# Nanobody substitutions against a Chloroflexota alkaline shock protein

Target, an alkaline shock protein from Chloroflexota (possibly a single domain): MEETTSGKTTIAPSVLNTIVRLTTLETPGVSRMTPVFFPVAKSEHRDDEGVKIVVKDSTIYVDVYVVINGEENVRVVAEAIQKRVTRAISEMVGMDVAYVNVHVTDVDLEA

Starting binder, a 125-residue nanobody: QVQLVESGGGSVQAGGSLRLSCAASGTTSLIQAFGWFRQAPGKEREGVAALRVSDGATYYADSVKGRFTVSLDNAKNTVYLQMNSLKPEDTALYYCAAEVPISSTGGNPIGLFYWGQGTQVTVSA

Here is the predicted structure of the unmutated complex.
């Protein structure tokens, strides 16, 4: 008889990184992700640029590194990122988010 | 309002060493982290090394681990990057960065980076 681990949700780190990165990039006012200032724990995936995630006791800690469009209010965009990422993780993954730290590494100048 | 001034760049042969300095001025007591980034022609700026001020923790890109060392003289608000065993691939414009928290009402953590002008490092084969 084959044992299953059904009823136990296991989310690959690369999936979490992808959700966070895409949600951040889709947020109005975000120009692009920035290389992580502090090293993210080594990942086997190339998609985690600009995202650092720590999972501890089913709680998620997120840091994102972004460039914001120069015509936008930095605080407003950063707060929108925080809300959207928190919601995406809660709704799509079902885990609690302790924080989403937004690191604004640059602001694109108007062309 | 943080100003950062890099110095110590130059030309060196492969296998050589350079030490970069980054002097911070202005509201330096607010700085929570320093970092070194680099940008080669035609490439995106990439992180090289970082130092968290609160506990002195250091972080390095894999490409420089074991060769580069970041350090802080807190009394002088100066961060250093010691670069040993330099390779032609290390050729780039090197930037110092400092992160200052800009917490919004409600305590949501948001950080803002300040950048120096950059100092050129050129490594000949």
């Amino acid at each position: 008889m084959e044992e299953t681990t059904s009823g136990k949700t296991t989310i690959a780190p690369s999936v979490l990184n992808t959700i966070v990165r895409l949600t951040t990039l889709e947020t109005p006012g975000v120009s692009r992700m920035t290389p992580v200032f502090f090293p993210v724990a080594k990942s086997e995936h190339r998609d985690d640029e600009g995202v650092k995630i720590v999972v501890k006791d089913s709680t998620i800690y997120v840091d994102v590194y972004v460039v914001i469009n120069g015509e936008e209010n930095v605080r407003v965009v950063a707060e929108a990122i925080q809300k959207r990422v928190t919601r995406a993780i809660s709704e799509m993954v079902g885990m609690d988010v302790a924080y989403v730290n937004v690191h604004v590494t640059d602001v694109d100048l108007e062309a | 309002q943080v100003q950062l001034v890099e110095s110590g760049g130059g030309s060196v042969q492969a296998g050589g060493s350079l030490r970069l300095s980054c002097a911070a001025s202005g509201t330096t007591s607010l700085i929570q982290a320093f970092g070194w980034f680099r940008q080669a022609p035609g490439k995106e700026r990439e992180g090289v090394a970082a130092l968290r001020v609160s506990d002195g923790a250091t972080y390095y890109a894999d490409s420089v681990k074991g060769r580069f060392t970041v350090s802080l003289d807190n009394a002088k608000n100066t961060v250093y990057l010691q670069m040993n065993s330099l390779k032609p691939e290390d050729t780039a414009l090197y930037y110092c960065a400092a992160e200052v928290p800009i917490s919004s009402t409600g305590g949501n953590p948001i950080g803002l980076f300040y950048w120096g002008q950059g100092t050129q490092v050129t490594v000949s084969a």

The site comprised a target loop (V36 to A41), a strand (Y99 to V104) and a helix (V74 to Q82). The binder's CDR1 and CDR2 lay against the loop, while CDR3 paired with the strand and reached the helix. Numbering is sequential along each chain, and residues are the binder's unless marked as the target's.

All structures and binding outcomes were computed, and none was tested experimentally. Each round modified the best design so far, called the template.

## 1. S103A and G111N

Relative to the starting design, S103A with G111N strengthened the predicted interaction. A103 packed against target R75, replacing a backbone hydrogen bond. N111 kept glycine's main-chain pairing with target V102 and V104, while its amide added hydrogen bonds to target N101 and the V102 backbone and rested on H103. A polar side chain plausibly suited this strand edge, although the two effects were not separated. The variant became the template.

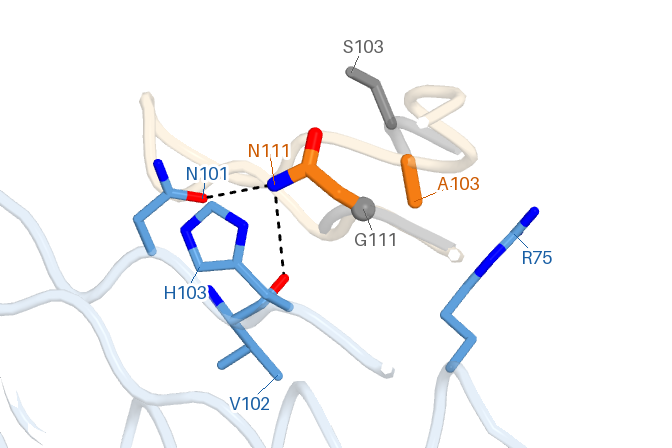
G111N and S103A near target R75, N101, V102 and H103, with old side chains gray, new ones orange and target residues blue. Only one of the repeated predictions is pictured each time, with dashes for its possible hydrogen bonds; the description keeps to bonds found in a majority of the models.

## 2. E99F and N111I

The E99F/N111I variant was dropped, with poorer predicted binding. F99 still touched target F38 but lacked glutamate's hydrogen bond to target H103. I111 retained the strand pairing and gave up the amide's hydrogen bonds. Nonpolar contact apparently could not replace these polar links.

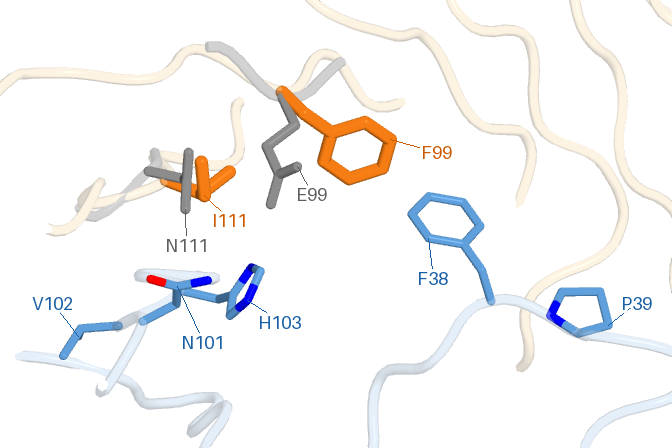
N111I and E99F beside target F38, N101, V102 and H103.

## 3. G35E, L112E and F113N

The G35E/L112E/F113N variant was predicted to bind far worse. E112 lost leucine's packing on target V104, and N113 kept its main-chain bond but left target F38 and Y65. E35, like glycine, hardly reached target F38, and the binder shifted. Stripping hydrophobic cover from the site was the likely cost.

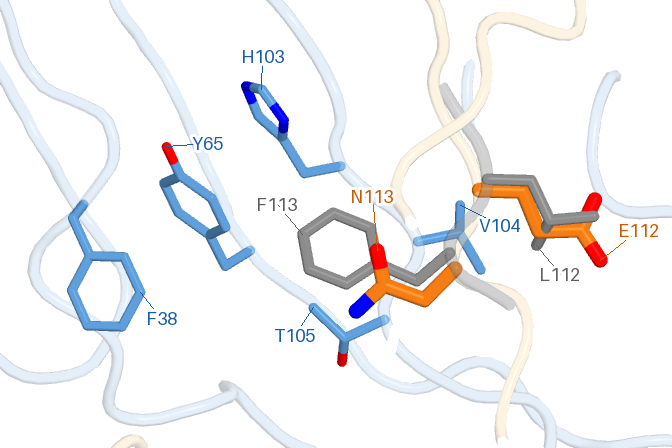
F113N and L112E with target F38, Y65, V104 and T105.

## 4. E99L and L112S

With E99L and L112S, computed binding fell far below the template's. L99 touched target F37 in place of F38 and could not hydrogen-bond to target H103. Serine at 112 seemed too short to cover target V104. N111 also exchanged its bonds to target N101 and the V102 backbone for one to H103.

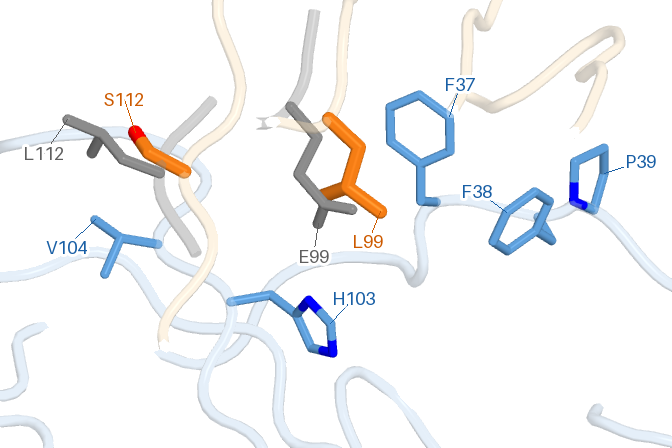
E99L and L112S near target F37, F38, H103 and V104.

## 5. A50V and Y59R

In the A50V/Y59R variant, predicted recognition of the target was essentially unchanged. V50 reached target F37 and F38, whereas alanine had only grazed P39. R59 traded tyrosine's contact with target V40 for F38, but lay near the like-charged target K52. Gains and costs may have cancelled, and the template was retained.

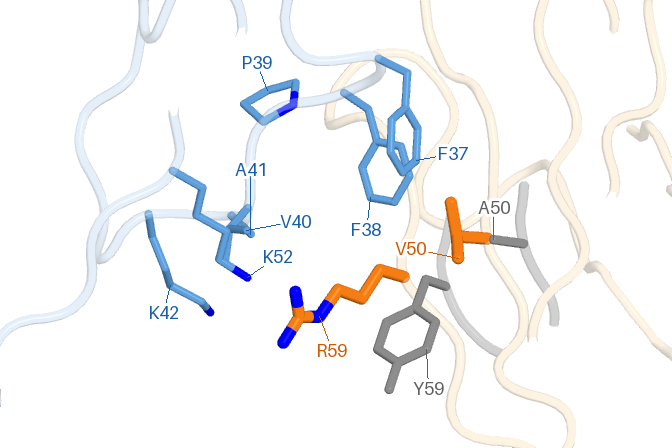
Y59R and A50V beside the target's F37 to K42 loop and K52.

## 6. A50F and A98V

Relative to the template, A50F with A98V weakened the modelled interaction. F50 gained contact with target F37, and position 98 had no stable target contact before or after. N111 lost its side-chain bond to the target V102 backbone. The local contacts did not readily explain the decline.

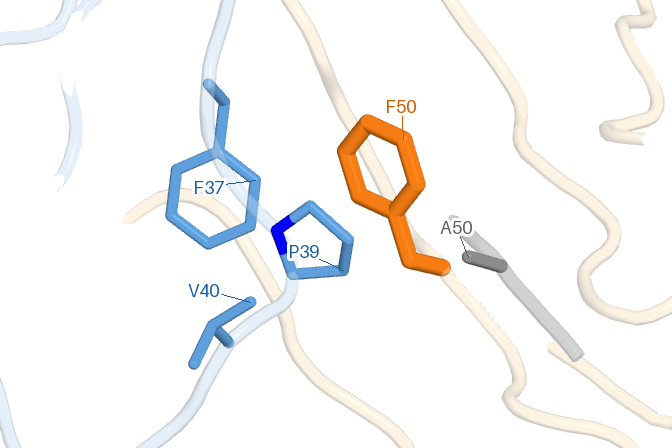
A50F with target F37, P39 and V40.

## 7. E99N, A103S and L112Q

The E99N/A103S/L112Q variant was discarded, as predicted binding was much poorer. The shorter, neutral N99 stayed against target F38 without bonding to H103. S103 and Q112 largely lost contact with target R75 and V104, respectively, and N111's side-chain hydrogen bonds disappeared. As in round 4, weakening positions 99 and 112 together appeared costly.

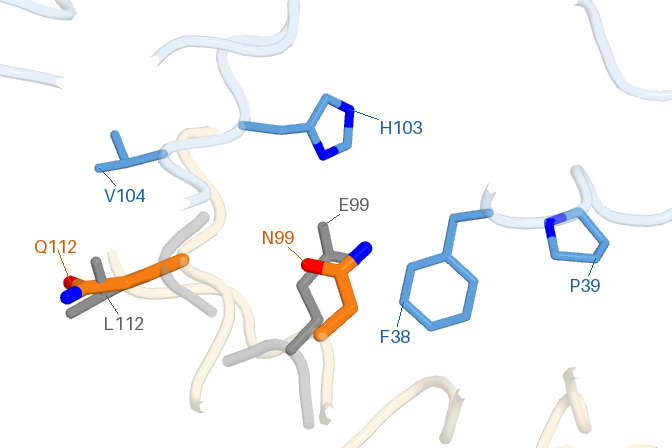
E99N and L112Q near target F38, H103 and V104.

## 8. A50V, P109E and L112R

The A50V/P109E/L112R variant was expected to bind about equally and was not adopted. V50 packed on target F38 and P39, and E109 added a backbone hydrogen bond with target N101. R112 formed a salt bridge with target E71 and still covered V104, presumably with its long aliphatic stem. The binder shifted and N111 lost its side-chain hydrogen bonds, perhaps offsetting these gains.

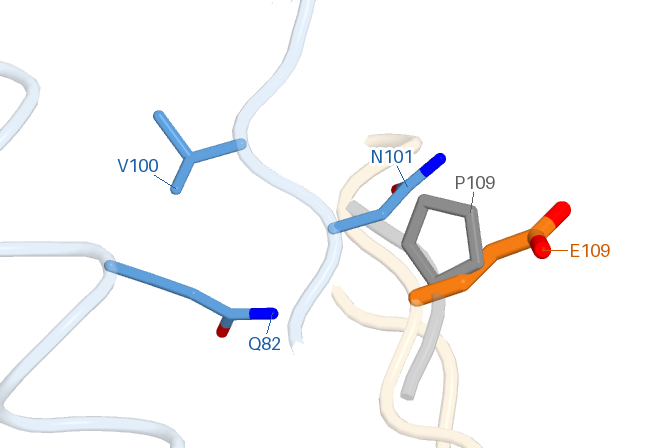
P109E beside target Q82, V100 and N101.

## 9. Y59V and A103Y

Binding of the Y59V/A103Y variant was computed to be weaker than the template's. V59 contacted target F37 and P39 instead of V40, and Y103 replaced alanine's packing on target R75 with a backbone hydrogen bond. N108 lost its contacts with target Q82 and V100, suggesting that a bulky residue by the helix disturbed CDR3.

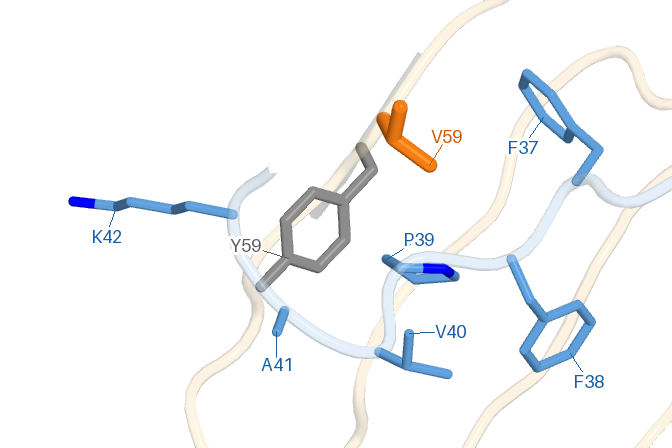
Y59V against the target loop from F37 to K42.

## 10. P109K and F113Y

In the P109K/F113Y variant, predicted recognition improved. K109 kept proline's contacts and added a backbone hydrogen bond with target N101, as E109 had, so the absence of proline's ring may have mattered more than charge. Y113 preserved the strand pairing and its contacts with target F38 and T105, while moving from target Y65 toward F37. N111 now bonded to target H103 rather than N101 and the V102 backbone, and W115 reached target V36. Both substitutions entered the template.

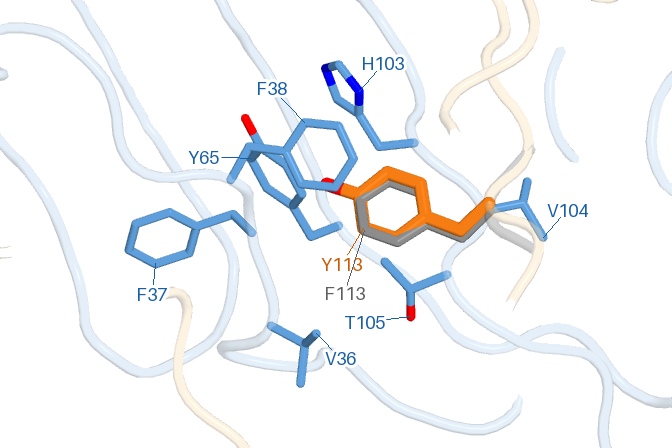
F113Y among target V36, F37, F38, Y65, V104 and T105.

## 11. G35S and N111K

Relative to the new template, G35S with N111K made the predicted interaction weaker. K111 lay against target H103 without asparagine's hydrogen bond. S35 reached target F38, but A33 lost that contact and framework F37 lost its contact with target F37. Even a small side chain at 35 may have displaced the target loop.

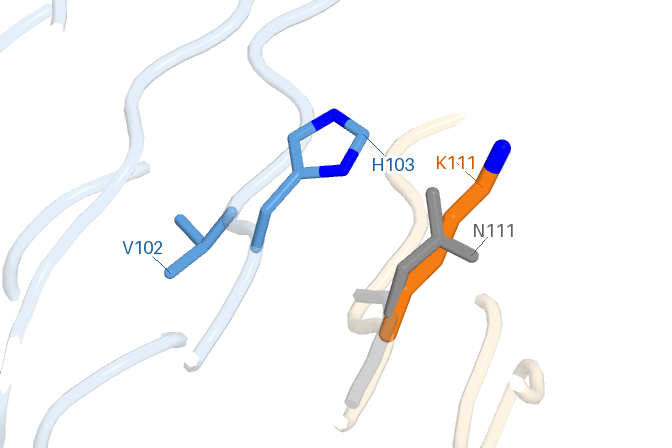
N111K next to target V102 and H103.

## 12. G35L and A50L

The G35L/A50L variant was dropped for lower predicted affinity. Both leucines packed on target F38, which A50 had already contacted and G35 had only brushed. The same contacts of A33 and framework F37 vanished as in round 11, along with Y59's contact with target P39. This pattern suggested crowding around the target's aromatic rings.

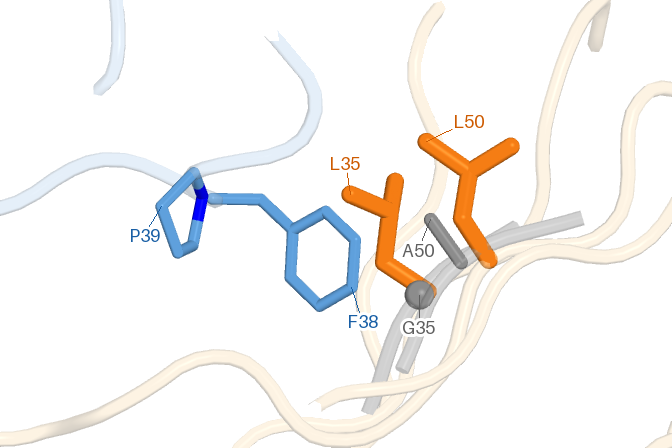
A50L and G35L with target F38 and P39.

## 13. Y59H, N108T and L112F

The Y59H/N108T/L112F variant was predicted to bind worse. H59 kept target V40 and A41 but no longer reached P39. T108 packed on target Q82 and V100 without asparagine's hydrogen bond to the V100 backbone. F112 covered target V104 and added V107, so the losses at 59 and 108 were the more evident explanation.

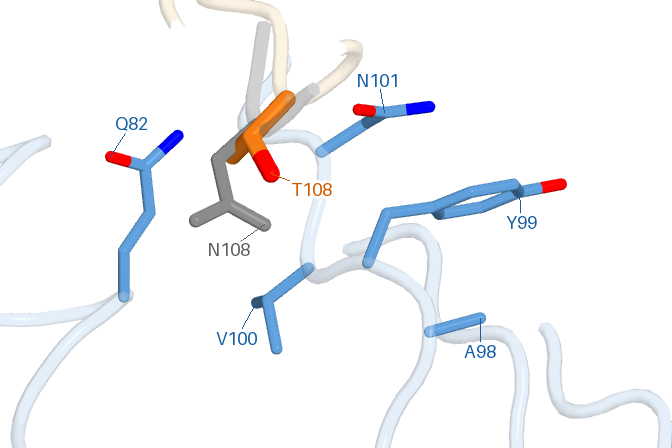
N108T near target Q82, Y99, V100 and N101.

## 14. G107L, K109P and N111G

With G107L, K109P and N111G, modelled binding was far weaker than the template's. L107 found no stable partner, where glycine had skimmed target Y99 and N101. P109 lost lysine's backbone bonds with target Q82, N101 and V102, and G111 could not bond to target H103. Proline had been accommodated earlier, so L107 may have contributed to loosening this segment.

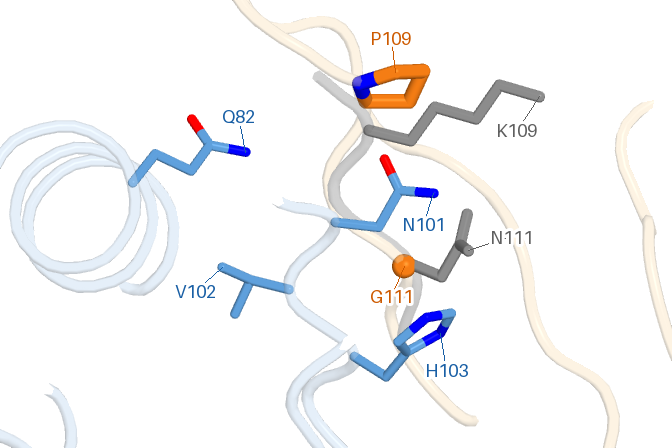
K109P and N111G along target Q82, N101, V102 and H103.

## 15. A98D and I110F

In the A98D/I110F variant, predicted recognition was much poorer. F110 extended isoleucine's packing on target R75 and A78 to V74 and V104. D98, like alanine, scarcely met target F38, while Y59 lost target V40 and A41. An oversized ring between helix and strand, or a poorly accommodated charge at 98, could have been responsible; the contacts did not settle which.

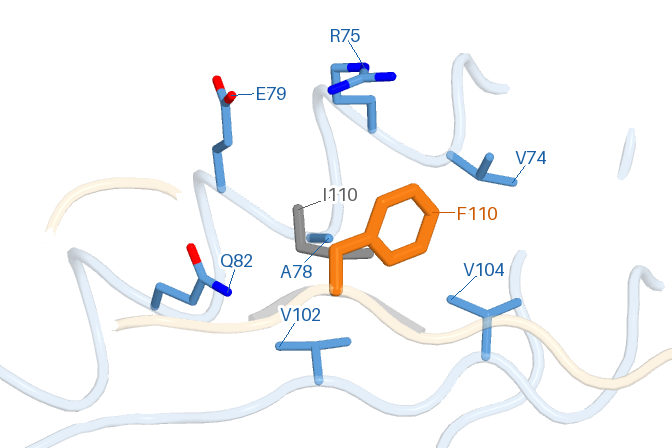
I110F among target V74, R75, A78, Q82 and V104.

## 16. A33Y, Y59R and N108S

Relative to the template, A33Y, Y59R and N108S together strengthened the predicted interaction. Y33 extended alanine's contact with target F38 to P39 and V40. R59 gave up tyrosine's packing on target P39 to A41, but lay against target F37 and hydrogen-bonded to the V36 and F37 backbone. S108 left target Q82 and kept the bond to the V100 backbone. R52 also bonded to the target P39 backbone, and R45 formed a salt bridge with target D106.

Y59R had brought no net gain alongside A50V in round 5, so its value may have depended on Y33 taking over the loop packing. All three substitutions were carried forward.

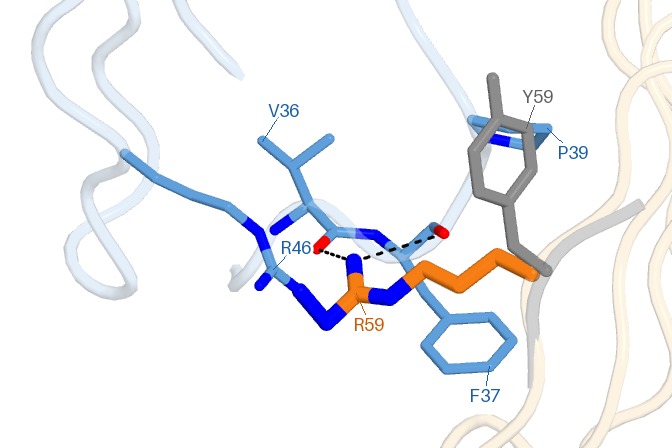
Y59R near target V36, F37, P39 and R46, with the old binder laid onto the new pose.

## 17. A50W and I102F

The A50W/I102F variant was set aside, with weaker predicted binding. W50 contacted only target F38, whereas alanine had also touched F37, and Y33 lost target P39 and V40. F102 reached target R75, where isoleucine had only grazed V74. As with phenylalanine and leucine at 50, added bulk may have unsettled the loop.

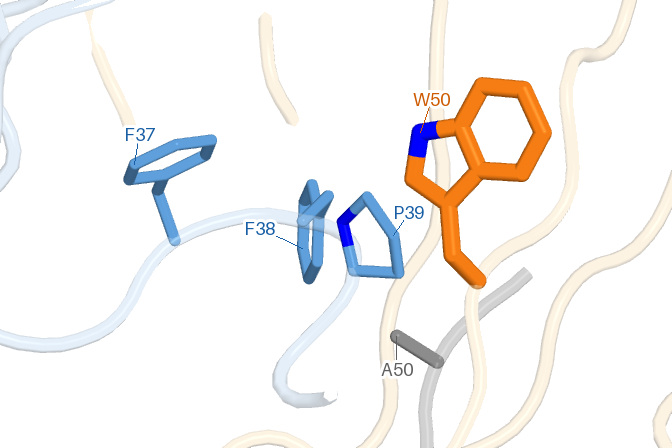
A50W beside target F37, F38 and P39.

## 18. Y33L and Y113F

The Y33L/Y113F variant was expected to bind worse. L33 retained target F38 and P39 but fell short of V40. F113 made the same contacts as tyrosine, leaving the hydroxyl's role unclear. Framework F37 and A50 lost target F38, and R59's backbone bond moved from target V36 to F38, consistent with a less favorably seated loop.

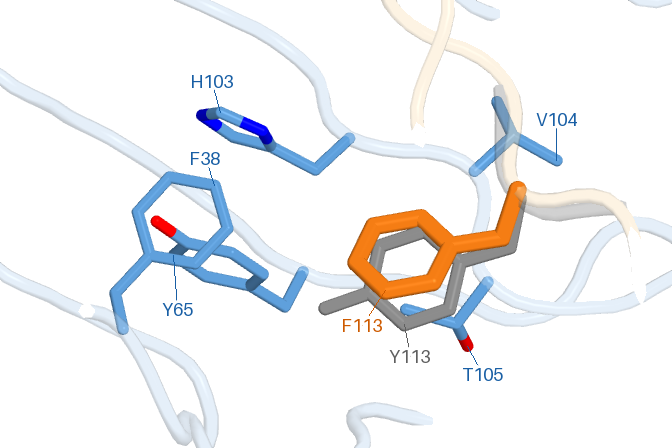
Y113F with target F38, Y65, V104 and T105.

## Final design and target preferences

The round 16 design was the best overall: QVQLVESGGGSVQAGGSLRLSCAASGTTSLIQYFGWFRQAPGKEREGVAALRVSDGATRYADSVKGRFTVSLDNAKNTVYLQMNSLKPEDTALYYCAAEVPIASTGGSKINLYYWGQGTQVTVSA

It carried A33Y, Y59R, S103A, N108S, P109K, G111N and F113Y. Its interface was modelled with confidence, and its predicted binding far exceeded that of the start.

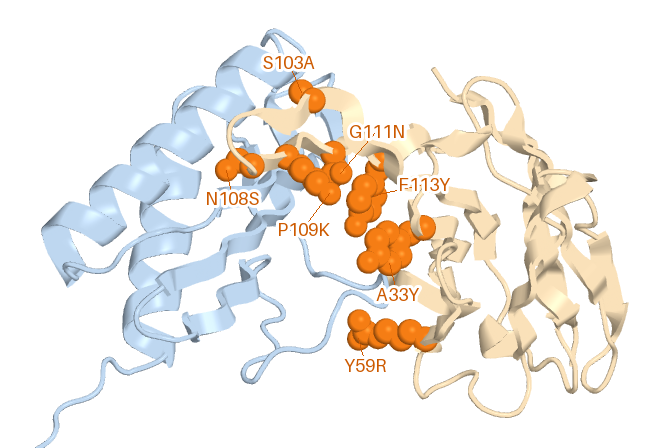
The final complex, with the target pale blue, the binder pale orange and side chains differing from the start as orange spheres.

No substitution was tested alone, so the preferences at each position are inferences. Along the target strand, the predictions favored main-chain pairing through positions 109, 111 and 113, supported by hydrogen bonds from E99 and N111 to target H103 and from serine or asparagine at 108 to the target V100 backbone. They favored a side chain at 112 able to cover target V104, such as leucine, and an aromatic at 113. Against the helix, isoleucine at 110 and alanine at 103 appeared sufficient.

At the target loop, the predictions favored tyrosine at 33 spanning target F38 to V40, combined with arginine at 59 bonding to the loop backbone. Glycine at 35 and alanine or valine at 50 seemed to leave room for the target's aromatic rings. They disfavored bulk at those two positions, loss of the hydrogen-bonding side chains at 99 and 111, and polar residues at 112 that left target V104 uncovered.